One tyrosine stood out on this target: an aromatic side chain on a helix, with two arginines close by on the same helix and a glycine-containing loop within reach. The target was a BON domain-containing protein from Paraburkholderia, and the sequence used may be only one domain of it. The binder was a nanobody, a single antibody domain that reaches its target mostly through three loops, CDR1, CDR2 and CDR3. Every structure and every binding outcome described here was computed, and none was measured.

The target sequence was: MTEASGGMTAPINPKDNFALRRRVYAAIAQHKEINAGNISVVVKRGVVTLDGTVADASQVGEATEITKGVPGVTSVTNRLTVKKPFGSQ

The starting nanobody was: QVQLQESGGGLVQAGGSLRLSCAVSGSTLIIDMMGWYRQAPGKQREFVASIFIDGVPIYRDSVKGRFTISRDNAKNTVYLQMNSLKPEDTAVYYCNAILYSGDGDYFGGTYWGQGTQVTVSS

Computed backbone of the complex, before any changes:
Amino acid sequence: MTEASGGMTAPINPKDNFALRRRVYAAIAQHKEINAGNISVVVKRGVVTLDGTVADASQVGEATEITKGVPGVTSVTNRLTVKKPFGSQ
Amino acid sequence: QVQLQESGGGLVQAGGSLRLSCAVSGSTLIIDMMGWYRQAPGKQREFVASIFIDGVPIYRDSVKGRFTISRDNAKNTVYLQMNSLKPEDTAVYYCNAILYSGDGDYFGGTYWGQGTQVTVSS
């Protein structure tokens, strides 16, 4: 995308995306059962994509709902799967 | 290729201290989050601590106050200072790094070290 300097809204603010990603990780990490380190969080203009793995199917929905509750999140795309990343050999 | 190189594990008496280090090389993206996980025999890998590029840490409750995570962004290195070690801390400790583009719009991958053994004896 070429520079769009005529727009009223700046297209991307790295501090805002970084801060939102941090808030999402912090919110998920407060839930002891969820291993936040196996979850990737991609933030684009308030849209959060969750990818990676969780320990069971209930955690897929739980991580999604936690993320939706974070200030600044406008929507969540859930790509999480159920797996033990290091015990699945 | 992104590589994680861990050091600092070993055998220590209960109440003792160890300092783990993990250096990340070969990254073409920012290293947004670095952290430590651990796995004891017969258990799932569990979160220990992580630290964001801006220095904000997150800790597992059971290590809060005993462990301190820090990072040196110039060296792409994360450290875990482990004090007041208990036999329950015995595990293989894995470093990880999560890479993103500078604006956070592109996920660059999750990378893991090979692990370093920490053994706490009574």

Residues are counted straight along each chain as shown, not by an antibody numbering scheme. The tyrosine is the target's Tyr25, and its arginine neighbors are Arg21 and Arg22. In the starting model, the binder's Phe52 and Ile58 from CDR2 lay along this helix, while Tyr100 and Phe107 from CDR3 reached the strand residues Ser40 to Val42. Each round changed the running best, and a mutation was kept only if the new design was predicted to bind better.

The first round tried D32V, in CDR1. With this mutation in the binder, affinity for the target was predicted to hold steady, so the running best stayed as it was. Asp32 had formed a salt bridge with the target's Arg21. Valine has no charge and could not replace it, and its own contacts could not be placed with confidence. The contacts alone don't explain why losing a salt bridge cost so little.

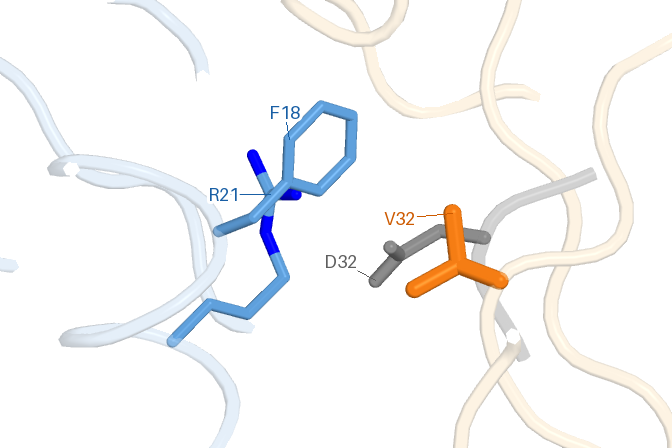
D32V in close-up, with the old side chain in gray, the new one in orange, and the target's Phe18 and Arg21 in blue. These views use one predicted model apiece and draw its polar contacts as dashes; only those that persist from model to model count as bonds in the text.

The next round made two mutations together, V56G in CDR2 and T110A in CDR3. The pair appeared beneficial to binding in the prediction, and the design carrying both became the running best. Val56 had rested on the target's Arg22, and Gly56 made only slight contact there. Residue 110 stayed at the edge of the Gly37 loop, with light contact before and after. The whole binder also shifted: Tyr37 now hydrogen-bonded to Tyr25, Ile58 reached Tyr25, and Asn96 hydrogen-bonded to the backbone of Gly37. Smaller side chains may have allowed that closer fit, but the two were never tested apart, so neither can take the credit.

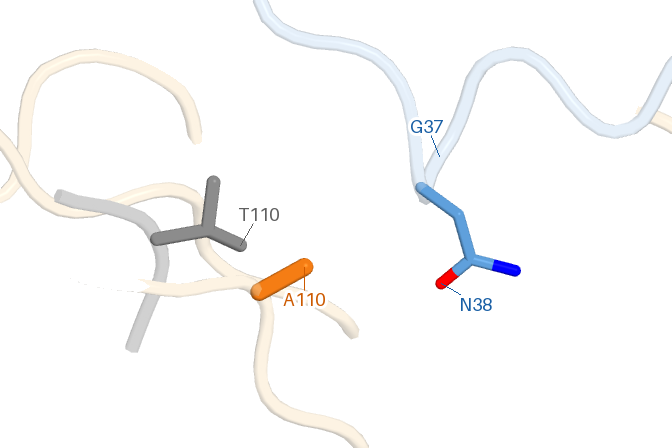
T110A in close-up, with the target's Gly37 and Asn38.

Asn96, in CDR3, was then changed by N96K. This mutation was predicted to impair binding to the target, and it was dropped. The asparagine side chain had been hydrogen-bonded to the backbone of Gly37, and the model gave no reliable placement for the lysine. Lysine is longer and positively charged, and probably found no acidic partner at this loop.

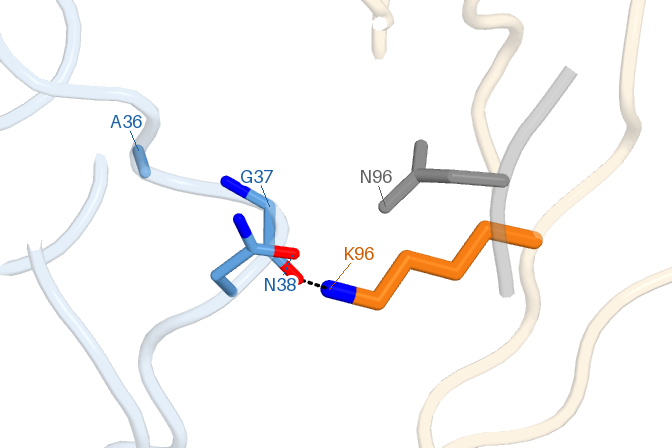
N96K in close-up, with the target's Ala36, Gly37 and Asn38.

The following round tested F52N in CDR2. With asparagine there, the binder's affinity for the target was predicted to fall a long way, and the running best was unchanged. Phe52 had lain across Arg21, Arg22 and Tyr25, at the center of the helix contact. No trustworthy position emerged for Asn52. A small polar side chain probably could not replace the broad, greasy surface of the phenylalanine.

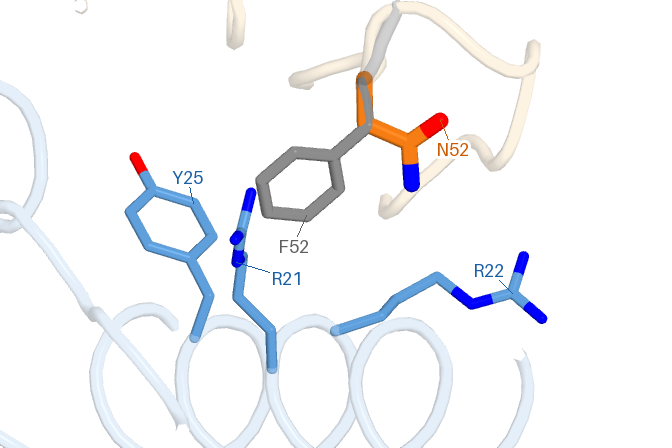
F52N laid onto the earlier design's pose, with the target's Arg21, Arg22 and Tyr25.

S50W came next, also in CDR2. It appeared inconsequential for binding in the prediction, and it was not carried forward. Ser50 had only grazed Tyr25, whereas Trp50 covered Tyr25, Ala29, Ala36 and Gly37. Yet Tyr37 gave up its hydrogen bond to Tyr25, gaining contact with Asn35 instead, and Ile58 came away from Tyr25. The likely reading is a trade, with the large new aromatic surface paid for by contacts lost nearby.

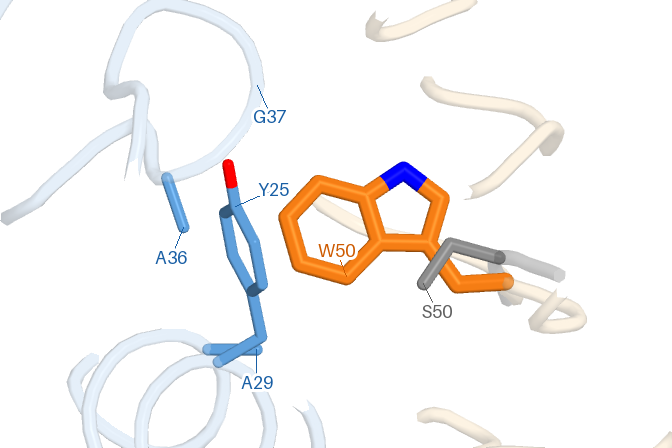
S50W in close-up, with the target's Tyr25, Ala29, Ala36 and Gly37.

Another round combined F52E in CDR2 with Y100L in CDR3. Together they were predicted to impair binding to the target severely, and the running best stood. Phe52 was still lying on Arg21, Arg22 and Tyr25. Tyr100 touched Ser40 and Val42 and hydrogen-bonded to the backbone of Val41, something a leucine side chain cannot do. Neither new side chain could be placed confidently. A glutamate facing two arginines sounds attractive, but any gain in charge evidently did not rescue the pair. How the damage divided between the two positions was not resolved.

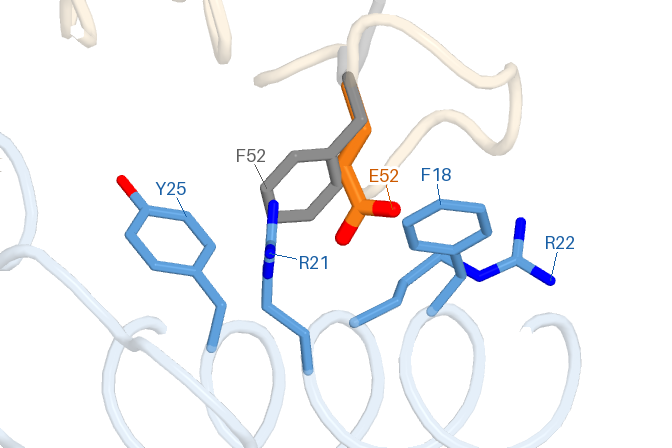
F52E laid onto the earlier design's pose, with the target's Phe18, Arg21, Arg22 and Tyr25.

Residue 110 was revisited with A110M. Should the binder carry this mutation, the prediction ran, its affinity for the target would fall steeply, so alanine stayed. Ala110 made only light contact with Gly37 and Asn38, and the model could not settle on a position for the methionine. The longer side chain was probably too bulky for this spot.

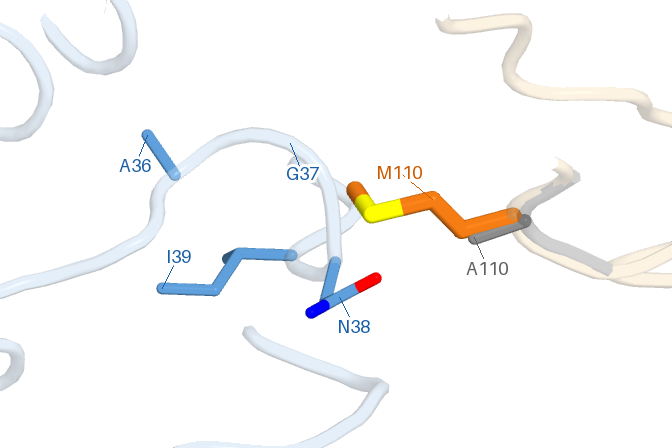
A110M laid onto the earlier design's pose, with the target's Ala36, Gly37, Asn38 and Ile39.

F52L then offered a gentler change at position 52, one greasy side chain for another. It appeared detrimental to binding in the prediction, though less drastically than F52N had, and was set aside. Leucine keeps the hydrophobic character but is smaller and has no aromatic ring to spread over Arg21, Arg22 and Tyr25. Its contacts were not confidently modeled, so that explanation remains an inference.

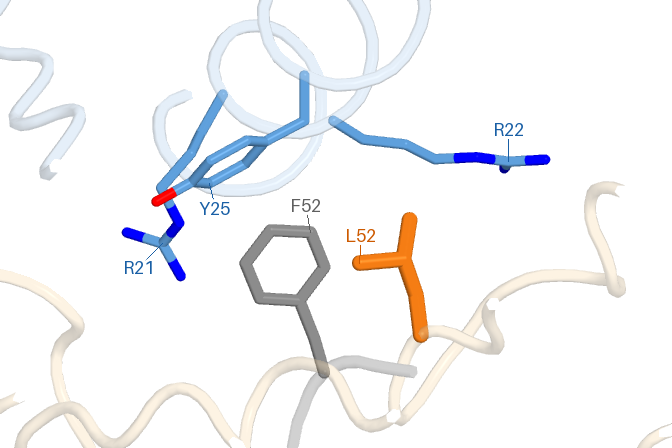
F52L in close-up, with the target's Arg21, Arg22 and Tyr25.

Position 96 came up again with N96Y. This mutation was predicted to improve binding to the target by a large margin, and it joined the running best. Asn96 had hydrogen-bonded to the backbone of Gly37; Tyr96 instead hydrogen-bonded to Tyr25 and lay against Gly37. Its neighbors rearranged. Tyr37 let go of Tyr25 and Gly37 and moved onto Asn35, while Asp54 touched Phe18 and formed a salt bridge with Arg21. Tyrosine probably suited the spot because it pairs a flat ring with a polar hydroxyl.

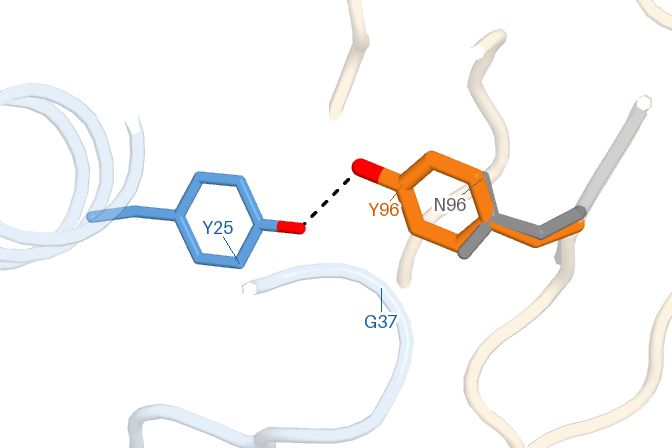
N96Y in close-up, with the target's Tyr25 and Gly37.

The next mutation was G55D, in CDR2. With aspartate at this position, affinity for the target was predicted to drop sharply, and the glycine was kept. Gly55 had no steady contact with the target, and Asp55 had no dependable pose. Arg21 and Arg22 were nearby, so opposite charge alone was evidently not enough. The contacts don't explain the size of the loss.

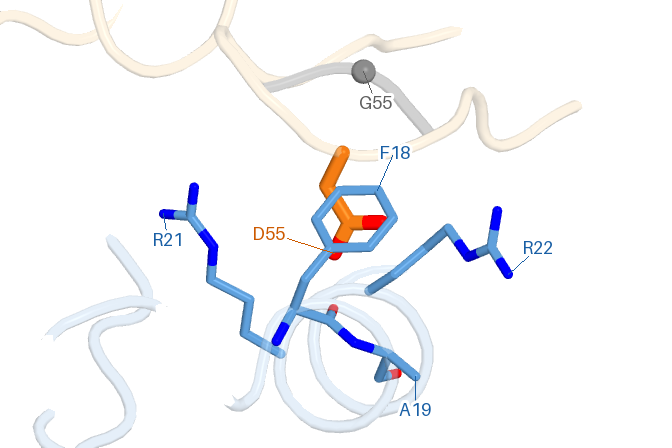
G55D laid onto the earlier design's pose, with the target's Phe18, Ala19, Arg21 and Arg22.

G56I put a bulky side chain back at position 56. In the prediction it appeared strongly detrimental to binding, and the running best kept its glycine. Ile56 did gain contact with Arg22, but the binder shifted. Phe52 lost Arg21, Ile58 lost Arg22, and Asp54 swapped its salt bridge from Arg21 to Arg22. Ile98 reached Tyr25, and Tyr37 hydrogen-bonded to the backbone of Gly37, without making up the difference. The added bulk probably pushed CDR2 out of a better arrangement.

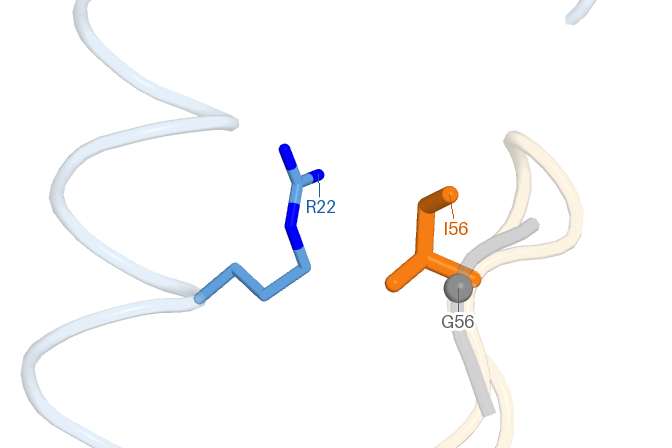
G56I, with the old binder laid onto the new pose, and the target's Arg22.

Y100R followed, in CDR3. It was predicted to improve binding to the target, and it was added to the running best. By this stage Tyr100 was touching only Val42. Arg100 kept that contact, hydrogen-bonded to Ser40 and formed a salt bridge with Asp51. It also sat near the target's Arg79, a like charge and a possible cost. The acidic partner probably outweighed it.

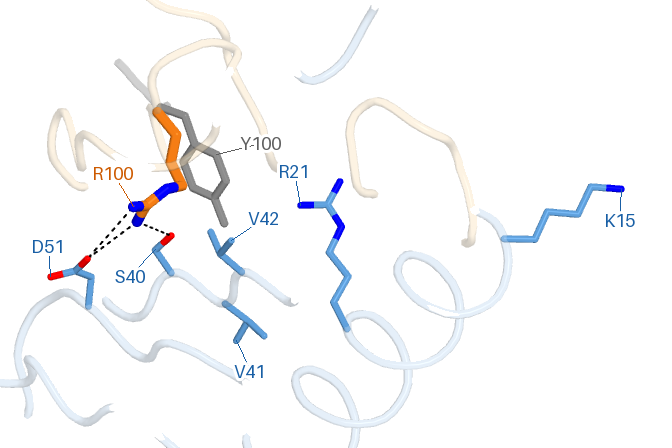
Y100R in close-up, with the target's Lys15, Arg21, Ser40, Val41, Val42 and Asp51.

I58K then altered the far side of CDR2. Should the binder carry it, affinity for the target was expected to fall heavily, and isoleucine stayed. Ile58 had nestled against Arg22, Tyr25 and Ala26, and the lysine could not be placed reliably. A positive charge beside Arg22, in a largely greasy pocket, was probably unwelcome.

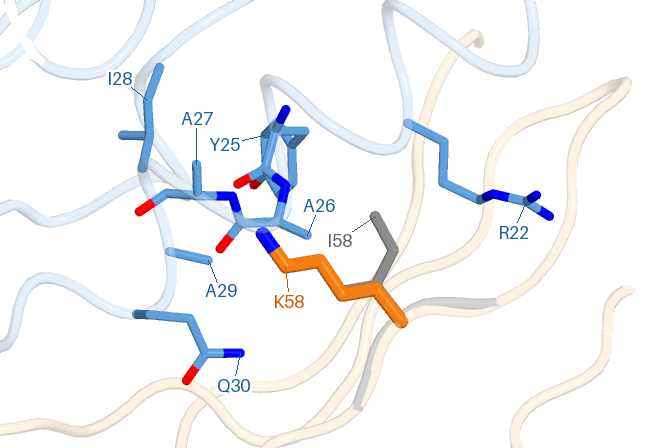
I58K laid onto the earlier design's pose, with target residues from Arg22 to Gln30, including Tyr25 and Ala26.

Two mutations came together again, D54E in CDR2 and A110I in CDR3. The pair appeared detrimental to binding in the prediction, and neither was kept. Glu54 still touched Phe18 but lost the salt bridge with Arg21, even though its charge was unchanged. Ile110 spread over Gly37, Asn38 and Ile39. Tyr37 gained hydrogen bonds to Asn35 and to the backbone of Gly37, while Trp112 came off Asn35. The lost salt bridge may have mattered, but the round can't separate the two mutations.

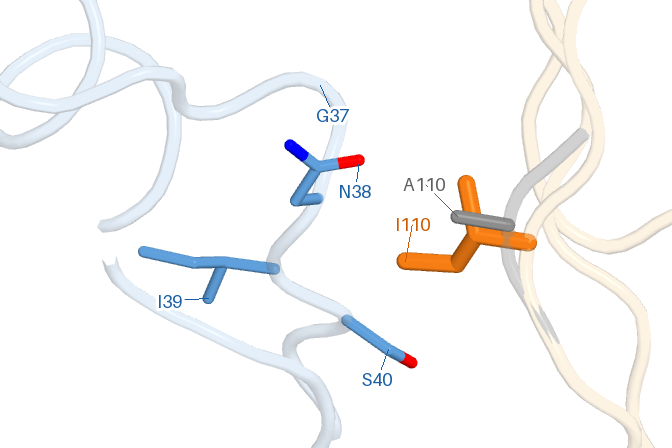
A110I in close-up, with the target's Gly37, Asn38, Ile39 and Ser40.

Y96R returned to position 96. It was predicted to impair binding to the target badly, and tyrosine stayed. Arg96 still lay against Gly37 and hydrogen-bonded to its backbone, but the hydrogen bond to Tyr25 was gone. Tyr37 took up a hydrogen bond to Tyr25 in its place, while Trp112 lost Asn35. As with N96K, a positive charge probably had no acidic partner here.

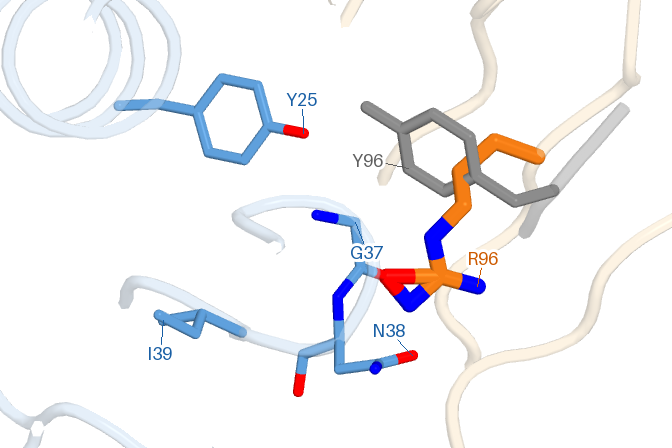
Y96R in close-up, with the target's Tyr25, Gly37, Asn38 and Ile39.

F52L was then tried once more, now alongside Tyr96 and Arg100. With leucine in this newer binder, affinity for the target was predicted to fall far, a larger drop than the same mutation had given before. Phe52 had again been spread over Arg21, Arg22 and Tyr25, and Leu52 again had no reliable pose. The smaller, non-aromatic side chain remained a poor substitute, though the contacts don't show why the penalty grew.

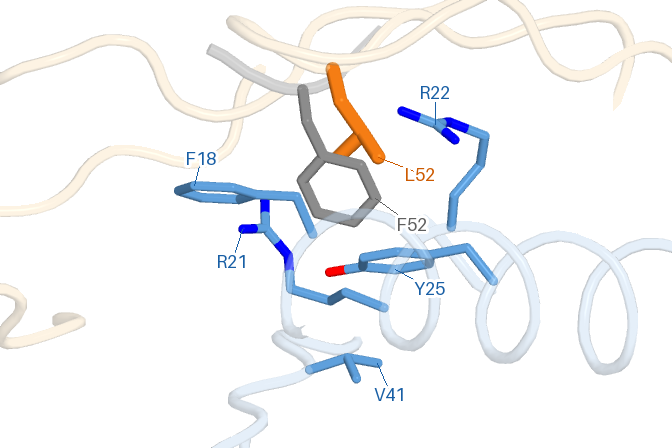
F52L in close-up on the later design, with the target's Phe18, Arg21, Arg22, Tyr25 and Val41.

That left the design from the Y100R round as the overall best. It carried V56G, T110A, N96Y and Y100R, and was predicted to bind far better than the starting nanobody.

The final nanobody was: QVQLQESGGGLVQAGGSLRLSCAVSGSTLIIDMMGWYRQAPGKQREFVASIFIDGGPIYRDSVKGRFTISRDNAKNTVYLQMNSLKPEDTAVYYCYAILRSGDGDYFGGAYWGQGTQVTVSS

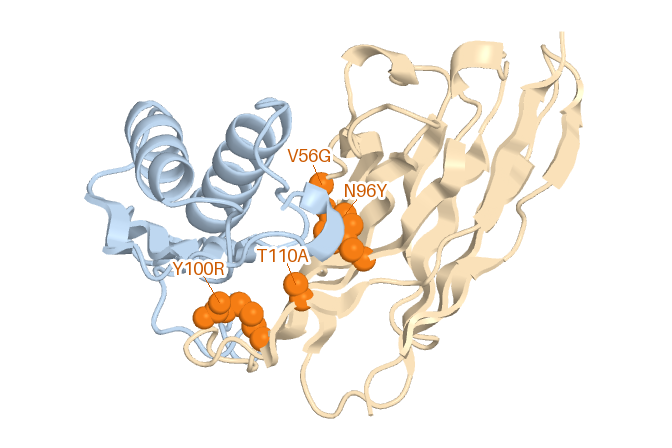
The whole final complex, with the target in pale blue, the binder in pale orange, and the side chains that differ from the start as orange spheres.

So what does this target want from a binder? The predictions favor a broad aromatic side chain at position 52, over Arg21, Arg22 and Tyr25; asparagine and leucine both fell short there. They favor a greasy residue at 58, where lysine fared badly against the same helix. At 96 they favor tyrosine, which can meet both Tyr25 and Gly37, over lysine or arginine. At 100, by contrast, a positive charge looks useful, because Asp51 is there to receive it.

Small residues look safest at 56 and 110. Isoleucine at 56 and methionine at 110 were each predicted to be costly, although the benefit of Gly56 and Ala110 was seen only as a pair. Gly55 is best left alone. Asp54 is worth keeping for its salt bridge with Arg21, but the evidence against glutamate is tangled with A110I. Positions 32 and 50 look more forgiving, judging by the one mutation tried at each. The broader lesson is to match charge to a specific partner, and not to count on added contact when it disturbs the contacts around it.